# Tuning a nanobody against a short-chain dehydrogenase/reductase

The binder, a nanobody, covers a surface of helices and loops on a short-chain dehydrogenase/reductase (SDR) from Halobacteria, where charged side chains mingle with hydrophobic ones. All structures and outcomes here are computed, not measured.

Target: MRSDSTAVVTGGGRGIGQAIAVELAKDGADVVLAGIDEGGMEETVSLIESEGQRAIDQYTDLKHYESVQSSIDTALEEFESIDILVNNAGIAGPTASCEEVSVEEWDDTIDVNLRGPFFACKEVLPVMKAQQYGRIVNVASVTGKRPLEQRTPYAATKMGLIGFTRTLAAEVGEYNINVNAICPGSVDGPRIRRVFEQKAESTGQSYEDVRQAAESESPRGELVEREDIAELAAFLCSDESERITGQDLNVSAGKVMY

Starting nanobody: QVQLQESGGGLVQPGGSLRLSCTASESLDDFDSVGWYRQISGKERELVARINLGTNSTDYSDSVKGRFTITRDNTKNTVYLQMNSLKRGDTAVYYCNANLEYEDGLAFIWGQGTQVTVSS

The two are predicted to dock like this:
Amino acid sequence: MRSDSTAVVTGGGRGIGQAIAVELAKDGADVVLAGIDEGGMEETVSLIESEGQRAIDQYTDLKHYESVQSSIDTALEEFESIDILVNNAGIAGPTASCEEVSVEEWDDTIDVNLRGPFFACKEVLPVMKAQQYGRIVNVASVTGKRPLEQRTPYAATKMGLIGFTRTLAAEVGEYNINVNAICPGSVDGPRIRRVFEQKAESTGQSYEDVRQAAESESPRGELVEREDIAELAAFLCSDESERITGQDLNVSAGKVMY
Amino acid sequence: QVQLQESGGGLVQPGGSLRLSCTASESLDDFDSVGWYRQISGKERELVARINLGTNSTDYSDSVKGRFTITRDNTKNTVYLQMNSLKRGDTAVYYCNANLEYEDGLAFIWGQGTQVTVSS
């Protein structure tokens, strides 16, 4: 990673985004957290400061271009450069048959998961081009590559990010800007554990049996940790990955290989 | 375990107003949305209003649009349902629900419910 790097991370208040923000800080980046989870972002700021780096949090509603624009302007005022952009913010969207998805729910999912990353890229790319340096990481999902019934808006946005990643990488490679996607599989944490608890209750299975069944879906026999995602993101933002661009890399313990 | 506690129900005349509260015992950071549902006597539980915690976008059933408003207070782990211009047909037990959707699985929590009775 370049000395004195500045990173913008969306959705950095918890989970994968928090782990990425902290890992970048361990590698020497100052971090701007852009999102709506103000309490979670304050926690992440504290974690980053404990690593000896600077952090600020900026309320950012990815559905609104002006909010993204303002947050990027503030980041430049504070740090004078933006070397890294991590588009991690996202929402699950509805679970429903396609024809039962409301237009409003579909629009919300698109706006956060796909249009938001476009807004962030639109604002940071002129800066990165002027710097002749940039690293963009889009957090997609294996779900975009693998079907998941009743999740058409989510799957569409995550596949859209892969297409967006490839095309943008081709456009900006000449400016020393890399653009890659990370496609997580099942990541251990409070959310999946709650799903396991619900399944255990509804089926009469033990929690451990439910968890073990999920773990056995991959060749490694285990879930992914948020730190696995964060370490790959930091590597893709480093000089050691200079010639890796336009890729969509799975971190799924081998559950998805394409 | 997160628990949801509803309050604010009661007896009200037609045309009146009530505000329901749903307070979580812990943060709802892991959940995607909070909804208000109601069960009219002899009928299935139905959605009344829902707020997405990641976007603050709201959704309402047709029967309550323009009369009910769902809001949240992030500092108190509380979601409100403001019910105006109440009608006799709004009489029901109102339940708060928090849910999350992860991969092909769901998790949710229901409150115990609070009675709203609209009568003259």

Numbering runs sequentially along each chain, without an antibody scheme. Each mutant is built on, and compared with, the best design so far. Edited residues belong to the binder, and the residues they contact belong to the target.

## Phenylalanine 31 to tryptophan, serine 57 to histidine

Problem: Phe31 in CDR1 rests against the target's Arg194, while Ser57 in CDR2 hydrogen-bonds to Lys63 and Asp108. Do larger rings help?

Solution: The mutant underperforms in silico. Trp31 keeps its contact, but His57 trades both hydrogen bonds for packing against the target's Glu104, a likely cost.

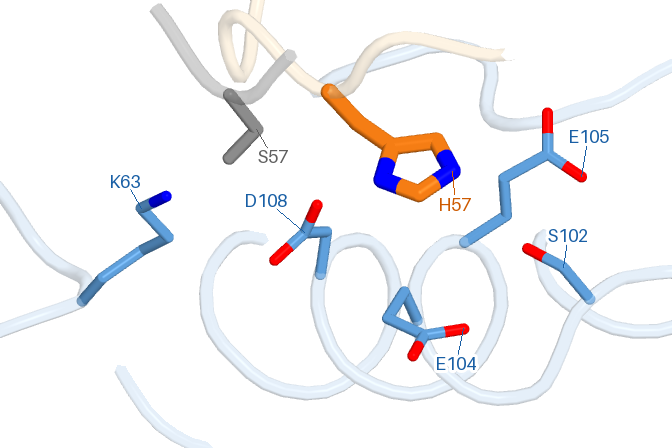
Serine 57 to histidine near Lys63, Glu104 and Asp108, with the old side chain gray, the new orange and target residues blue. Each close-up shows one of several predicted models, with close polar atoms joined by dashes; the text follows the consensus of the predictions, so the two can differ.

## Aspartate 30 to glutamate, aspartate 32 to serine

Problem: In CDR1, Asp30 contacts Arg191 and salt-bridges Arg194, while Asp32 salt-bridges Arg191. Can one acid lengthen and the other go?

Solution: The modelled interface deteriorates sharply, leaving no reliable pose. Losing the charge opposite Arg191 may contribute.

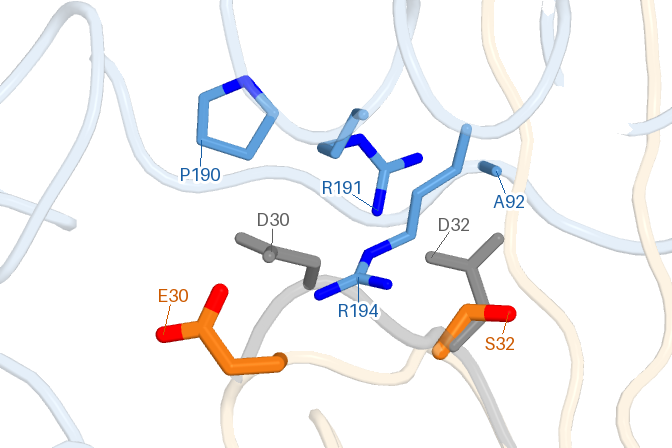
Aspartate 30 to glutamate and aspartate 32 to serine, overlaid on the earlier pose near Arg191 and Arg194.

## Aspartate 30 to phenylalanine, leucine 106 to lysine

Problem: Asp30 pairs with Arg194, and Leu106 in CDR3 leans on Thr95. What do a ring and a positive charge bring?

Solution: This mutant underperforms badly in silico and cannot be placed confidently. Removing an acid and adding a base plausibly clashes with an arginine-rich surface.

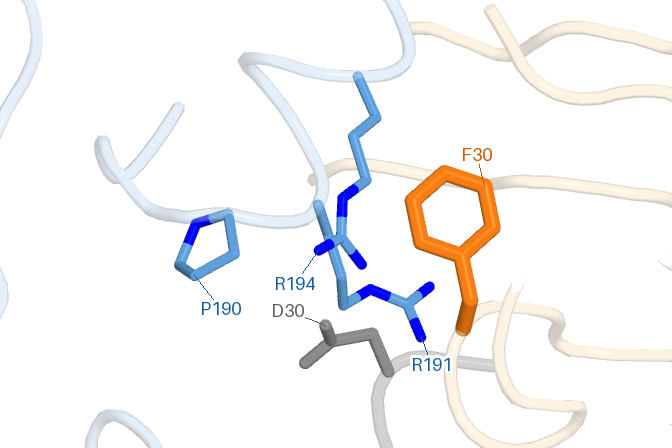
Aspartate 30 to phenylalanine near Pro190, Arg191 and Arg194.

## Leucine 100 to histidine, phenylalanine 108 to leucine

Problem: In CDR3, Leu100 lies against Arg191 and Arg194, and Phe108 grazes Gln198. Can the ring and the leucine change places?

Solution: The modelled interface deteriorates greatly. Without a dependable pose, the cause stays unclear.

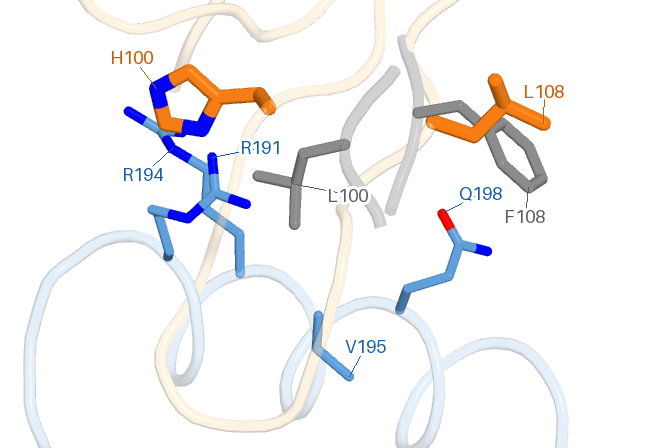
Leucine 100 to histidine and phenylalanine 108 to leucine, overlaid on the earlier pose near Arg191, Arg194 and Gln198.

## Leucine 100 to valine, aspartate 104 to alanine

Problem: Leu100 touches both arginines, and Asp104 in CDR3 meets Leu148. What does trimming them do?

Solution: The mutant underperforms in silico. Val100 retains both contacts, but Ala104 hardly reaches Leu148, and Asp30 loses its backbone hydrogen bond to Arg191. These losses may outweigh gains elsewhere.

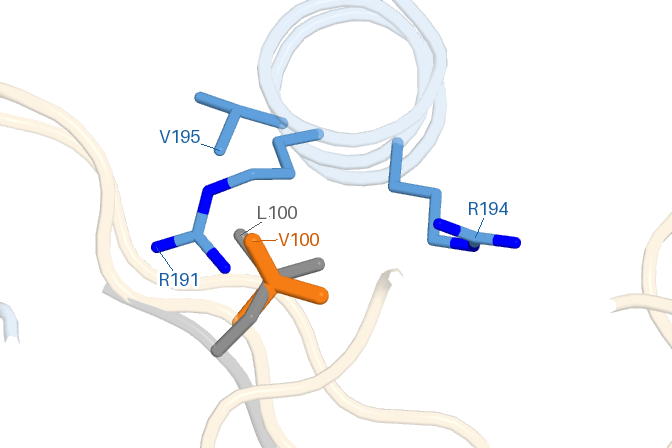
Leucine 100 to valine near Arg191, Arg194 and Val195.

## Leucine 53 to isoleucine, threonine 55 to serine, leucine 100 to proline, glycine 105 to leucine

Problem: In CDR2, Leu53 brushes Ile36, and Thr55 sits against Lys63 and Ile91. In CDR3, Leu100 meets the arginines and Gly105 skims Val195. How does reshaping both loops fare?

Solution: It underperforms heavily in silico, with no trustworthy pose. Adding proline and removing glycine could distort CDR3.

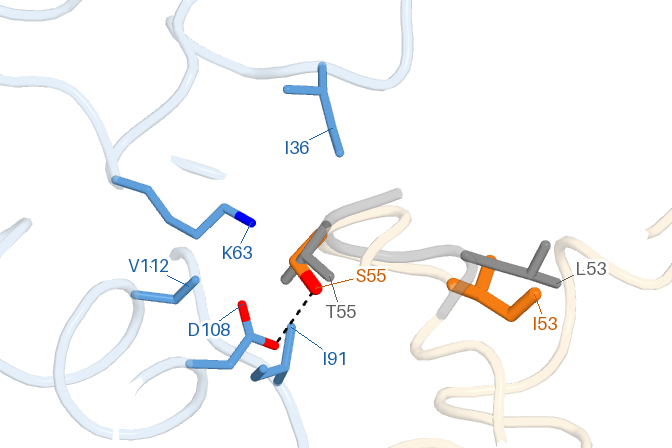
Threonine 55 to serine and leucine 53 to isoleucine near Ile36, Lys63 and Ile91.

## Leucine 53 to isoleucine, glycine 54 to isoleucine, glutamate 101 to aspartate, aspartate 104 to glycine

Problem: Leu53 and Gly54 graze Ile36. Glu101 touches Pro94 and hydrogen-bonds to Thr95 and, through backbone, Arg191; Asp104 meets Leu148. Does a bulkier CDR2 suit a leaner CDR3?

Solution: The modelled interface deteriorates severely and the pose becomes uncertain. The shorter Asp101 might miss its partners, but no edit is isolated.

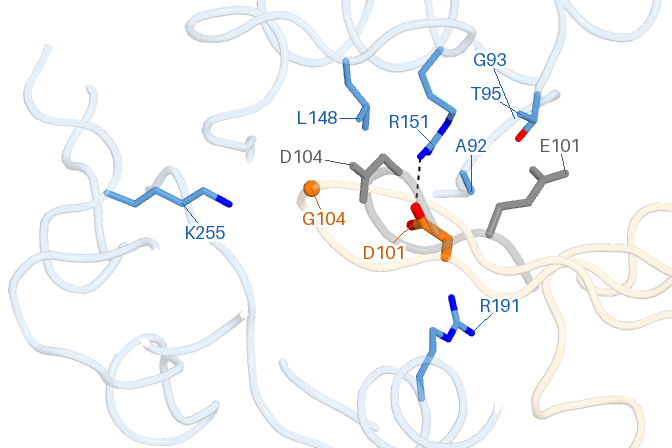
Glutamate 101 to aspartate and aspartate 104 to glycine near Thr95, Leu148 and Arg191.

## Aspartate 30 to threonine, leucine 106 to valine

Problem: Asp30 salt-bridges Arg194, and Leu106 contacts Thr95. Will small branched residues serve?

Solution: The mutant falls far short in silico, without a credible pose. Threonine cannot form that salt bridge, which may matter.

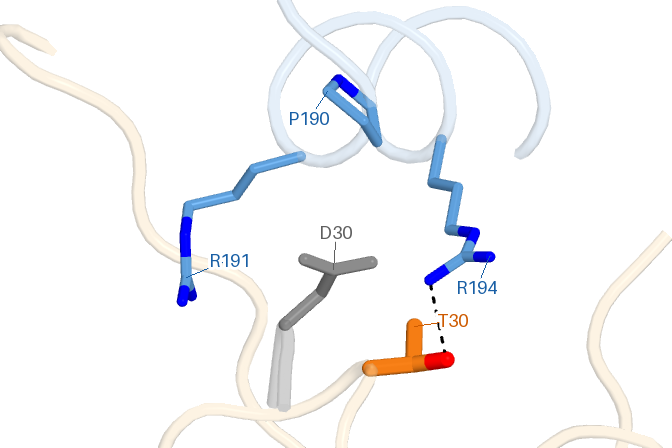
Aspartate 30 to threonine near Pro190, Arg191 and Arg194.

## Aspartate 30 to glutamate, leucine 100 to threonine

Problem: Asp30 and Leu100 both contact Arg191 and Arg194. How do a longer acid and a hydroxyl fit there?

Solution: The modelled interface deteriorates markedly. No convincing pose emerges to explain why.

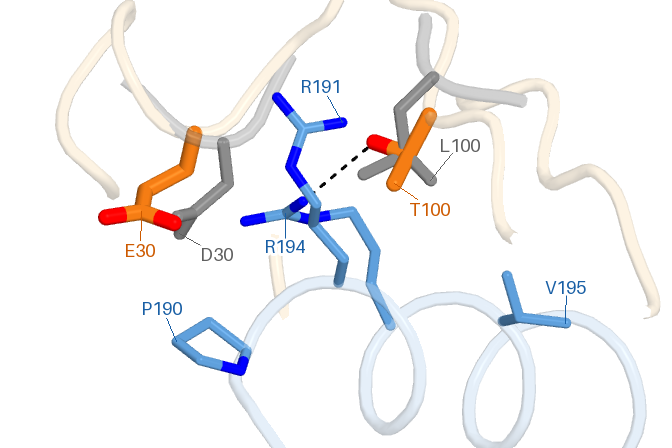
Aspartate 30 to glutamate and leucine 100 to threonine near Arg191 and Arg194.

## Leucine 100 to threonine, aspartate 104 to glycine

Problem: Leu100 packs against the arginines, and Asp104 against Leu148. What happens when both shrink this way?

Solution: The mutant outperforms in silico, and both edits carry forward. Thr100 stays against Arg191 and hydrogen-bonds to Arg194, while Gly104 makes only glancing contacts. The binder's Glu101 gains contact with Arg151, and its Tyr102 bonds to the Gly185 backbone, although Asp30's salt bridge and Glu101's bond to Thr95 go. Glycine's flexibility may let CDR3 resettle.

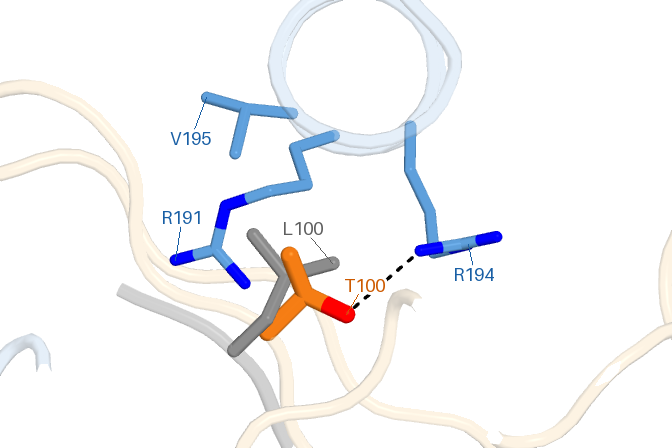
Leucine 100 to threonine near Arg191, Arg194 and Val195.

## Aspartate 30 to serine, asparagine 56 to aspartate, glutamate 101 to glutamine, glycine 105 to aspartate

Problem: Asp30 now contacts Pro190 and Arg194, and Glu101 salt-bridges Arg151. Asn56 in CDR2 skims Ile36 and Tyr59, and Gly105 skims Val195. Can the acids be relocated?

Solution: The modelled interface deteriorates steeply. Ser30 and Gln101 hydrogen-bond to arginines, but the Arg151 salt bridge disappears. Asp56 and Asp105 neighbor hydrophobic Ile36 and Val195, probably poor settings for charge.

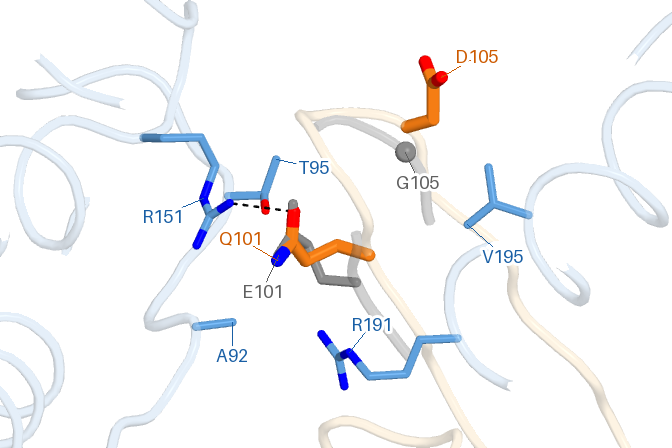
Glutamate 101 to glutamine and glycine 105 to aspartate near Arg151, Arg191 and Val195.

## Aspartate 30 to glutamate, asparagine 52 to aspartate, glutamate 103 to lysine, leucine 106 to isoleucine

Problem: Asp30 bonds to Arg194 through backbone, and Asn52 in CDR2 has no steady partner. In CDR3, Glu103 hydrogen-bonds to Ser186, and Leu106 grazes Thr95, Val195 and Gln198. How does this charge pattern fare?

Solution: It underperforms by a wide margin in silico, with no settled pose. Lys103 might be repelled by the target's Arg151.

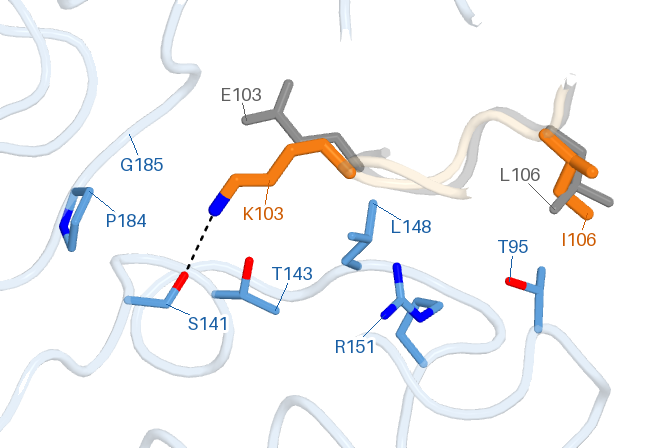
Glutamate 103 to lysine and leucine 106 to isoleucine near Thr95, Leu148 and Arg151.

## Glycine 54 to leucine, leucine 106 to isoleucine

Problem: Gly54 barely reaches Ile36 and Ile91, and Leu106 only brushes its neighbors. Do these hydrophobic replacements fit?

Solution: The modelled interface deteriorates considerably. Leu54 meets Ile91 and Ile106 meets Thr95, but the binder's Asp30 and Thr100 lose their hydrogen bonds to Arg194, and Thr100 leaves Arg191. Those disruptions may outweigh the new packing.

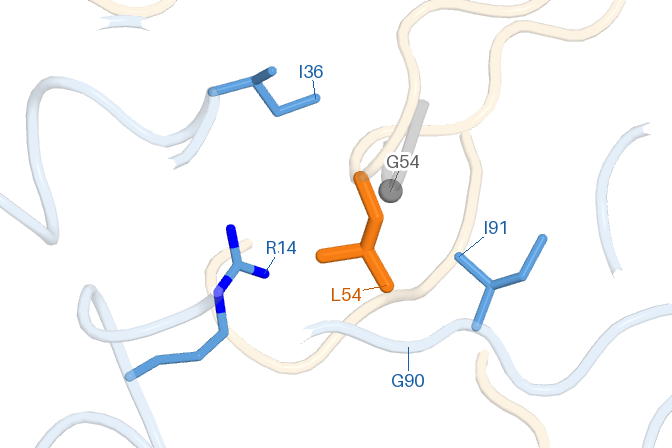
Glycine 54 to leucine near Ile36, Gly90 and Ile91.

## Aspartate 29 to phenylalanine, glycine 54 to isoleucine

Problem: Asp29 in CDR1 contacts Arg14 and sits close to the like-charged Asp37. Gly54 skims Ile36 and Ile91. What does hydrophobic bulk do?

Solution: The modelled interface improves, so both edits stay. Phe29 keeps the backbone bond to Arg14 and packs against Arg14, Ile36 and Asp37, while Ile54 contacts both isoleucines. Relieved repulsion and better hydrophobic coverage are likely reasons.

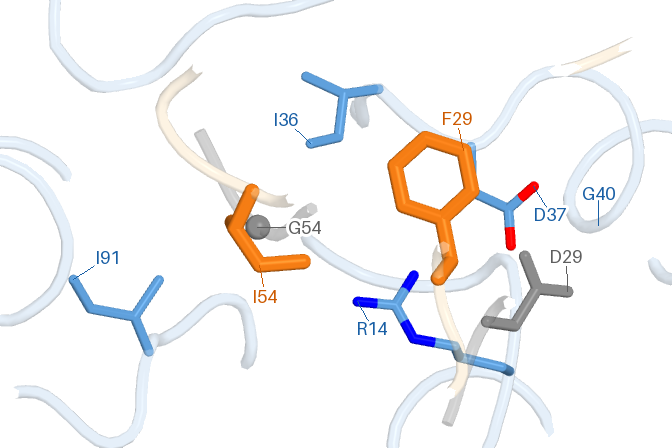
Aspartate 29 to phenylalanine and glycine 54 to isoleucine near Arg14, Ile36, Asp37 and Ile91.

## Aspartate 30 to glutamate, leucine 53 to valine, isoleucine 54 to leucine, glutamate 103 to glycine

Problem: Asp30 bonds to Arg194 through backbone, Leu53 brushes Ile36, Ile54 covers Ile36 and Ile91, and Glu103 bonds to Ser186. What follows from adjusting all three loops?

Solution: This mutant outperforms in silico and becomes the best design so far. Glu30 salt-bridges both Arg14 and Arg194, Val53 and Leu54 preserve their predecessors' contacts, and Gly103 gives up Ser186. Glutamate's reach plausibly helps, but Glu30 and Leu54 also appear in weaker mutants, so context seems important.

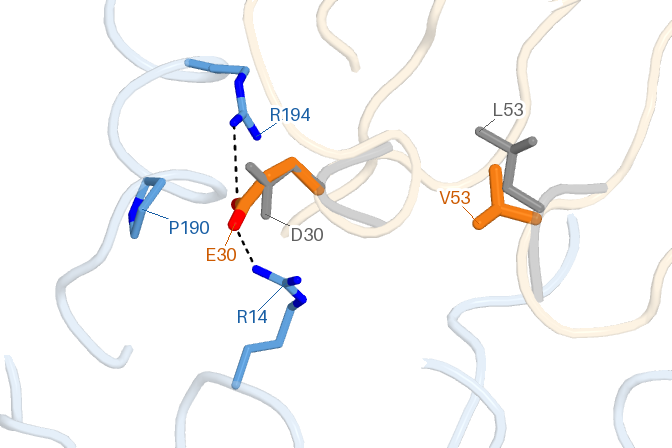
Aspartate 30 to glutamate and leucine 53 to valine, with Arg14, Pro190 and Arg194.

## Valine 53 to threonine, threonine 100 to glycine

Problem: Val53 grazes Ile36, and Thr100 rests against Arg191. Can one turn polar and the other lose its side chain?

Solution: The mutant underperforms greatly in silico. Thr53 still grazes Ile36, but Gly100 scarcely reaches Arg191, and the binder's Phe108 loses its backbone hydrogen bond to Gln198. Position 100 may help support CDR3.

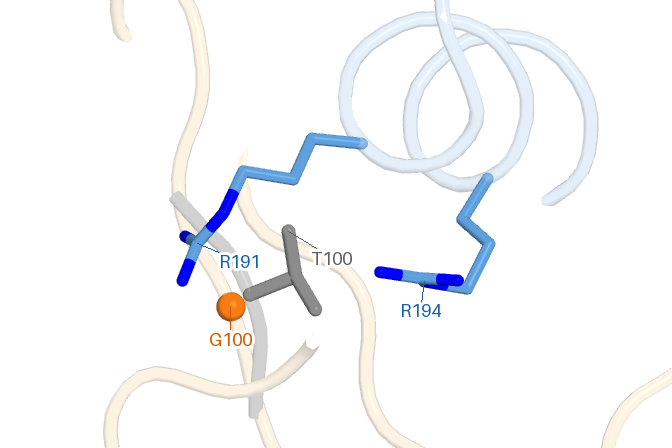
Threonine 100 to glycine near Arg191 and Arg194.

## The resulting design

The overall best carries Phe29, Glu30, Val53, Leu54, Thr100, Gly103 and Gly104. It far outperforms the starting nanobody in silico, with a confidently predicted interface.

Final nanobody: QVQLQESGGGLVQPGGSLRLSCTASESLFEFDSVGWYRQISGKERELVARINVLTNSTDYSDSVKGRFTITRDNTKNTVYLQMNSLKRGDTAVYYCNANTEYGGGLAFIWGQGTQVTVSS

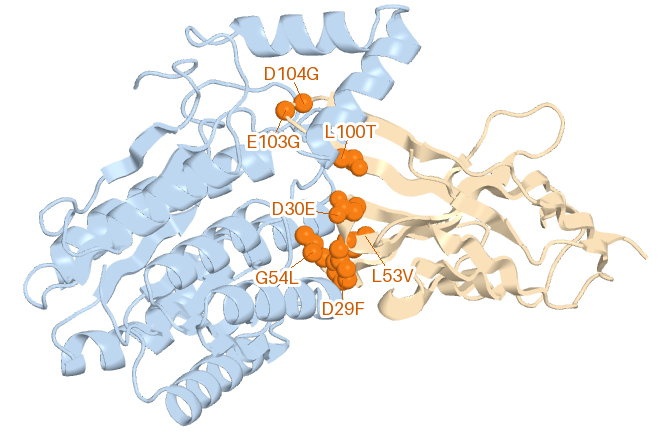
The final complex, with the target pale blue, the binder pale orange and changed side chains as orange spheres.

## What this target wants

The predictions favor acids facing the target's arginines: binder Glu26 and Glu30 at Arg194, Glu30 also at Arg14, Asp32 at Arg191, and Glu101 at Arg151. They favor hydrophobic residues at binder positions 29 and 54, covering the target's Ile36 and Ile91, and small hydroxyl residues at 55 and 57, bonding to its Asp108.

In CDR3, the favored arrangement has Thr100 against Arg191, Tyr102 bonding to the backbone of Gly185 and Val187, and glycines at 103 and 104.

Since edits always come in groups, the cautions are tentative. The predictions disfavor removing the acids at 30, 32 or 101, adding lysine to CDR3, putting histidine at 57, replacing Leu106, and placing glycine, proline or histidine at 100.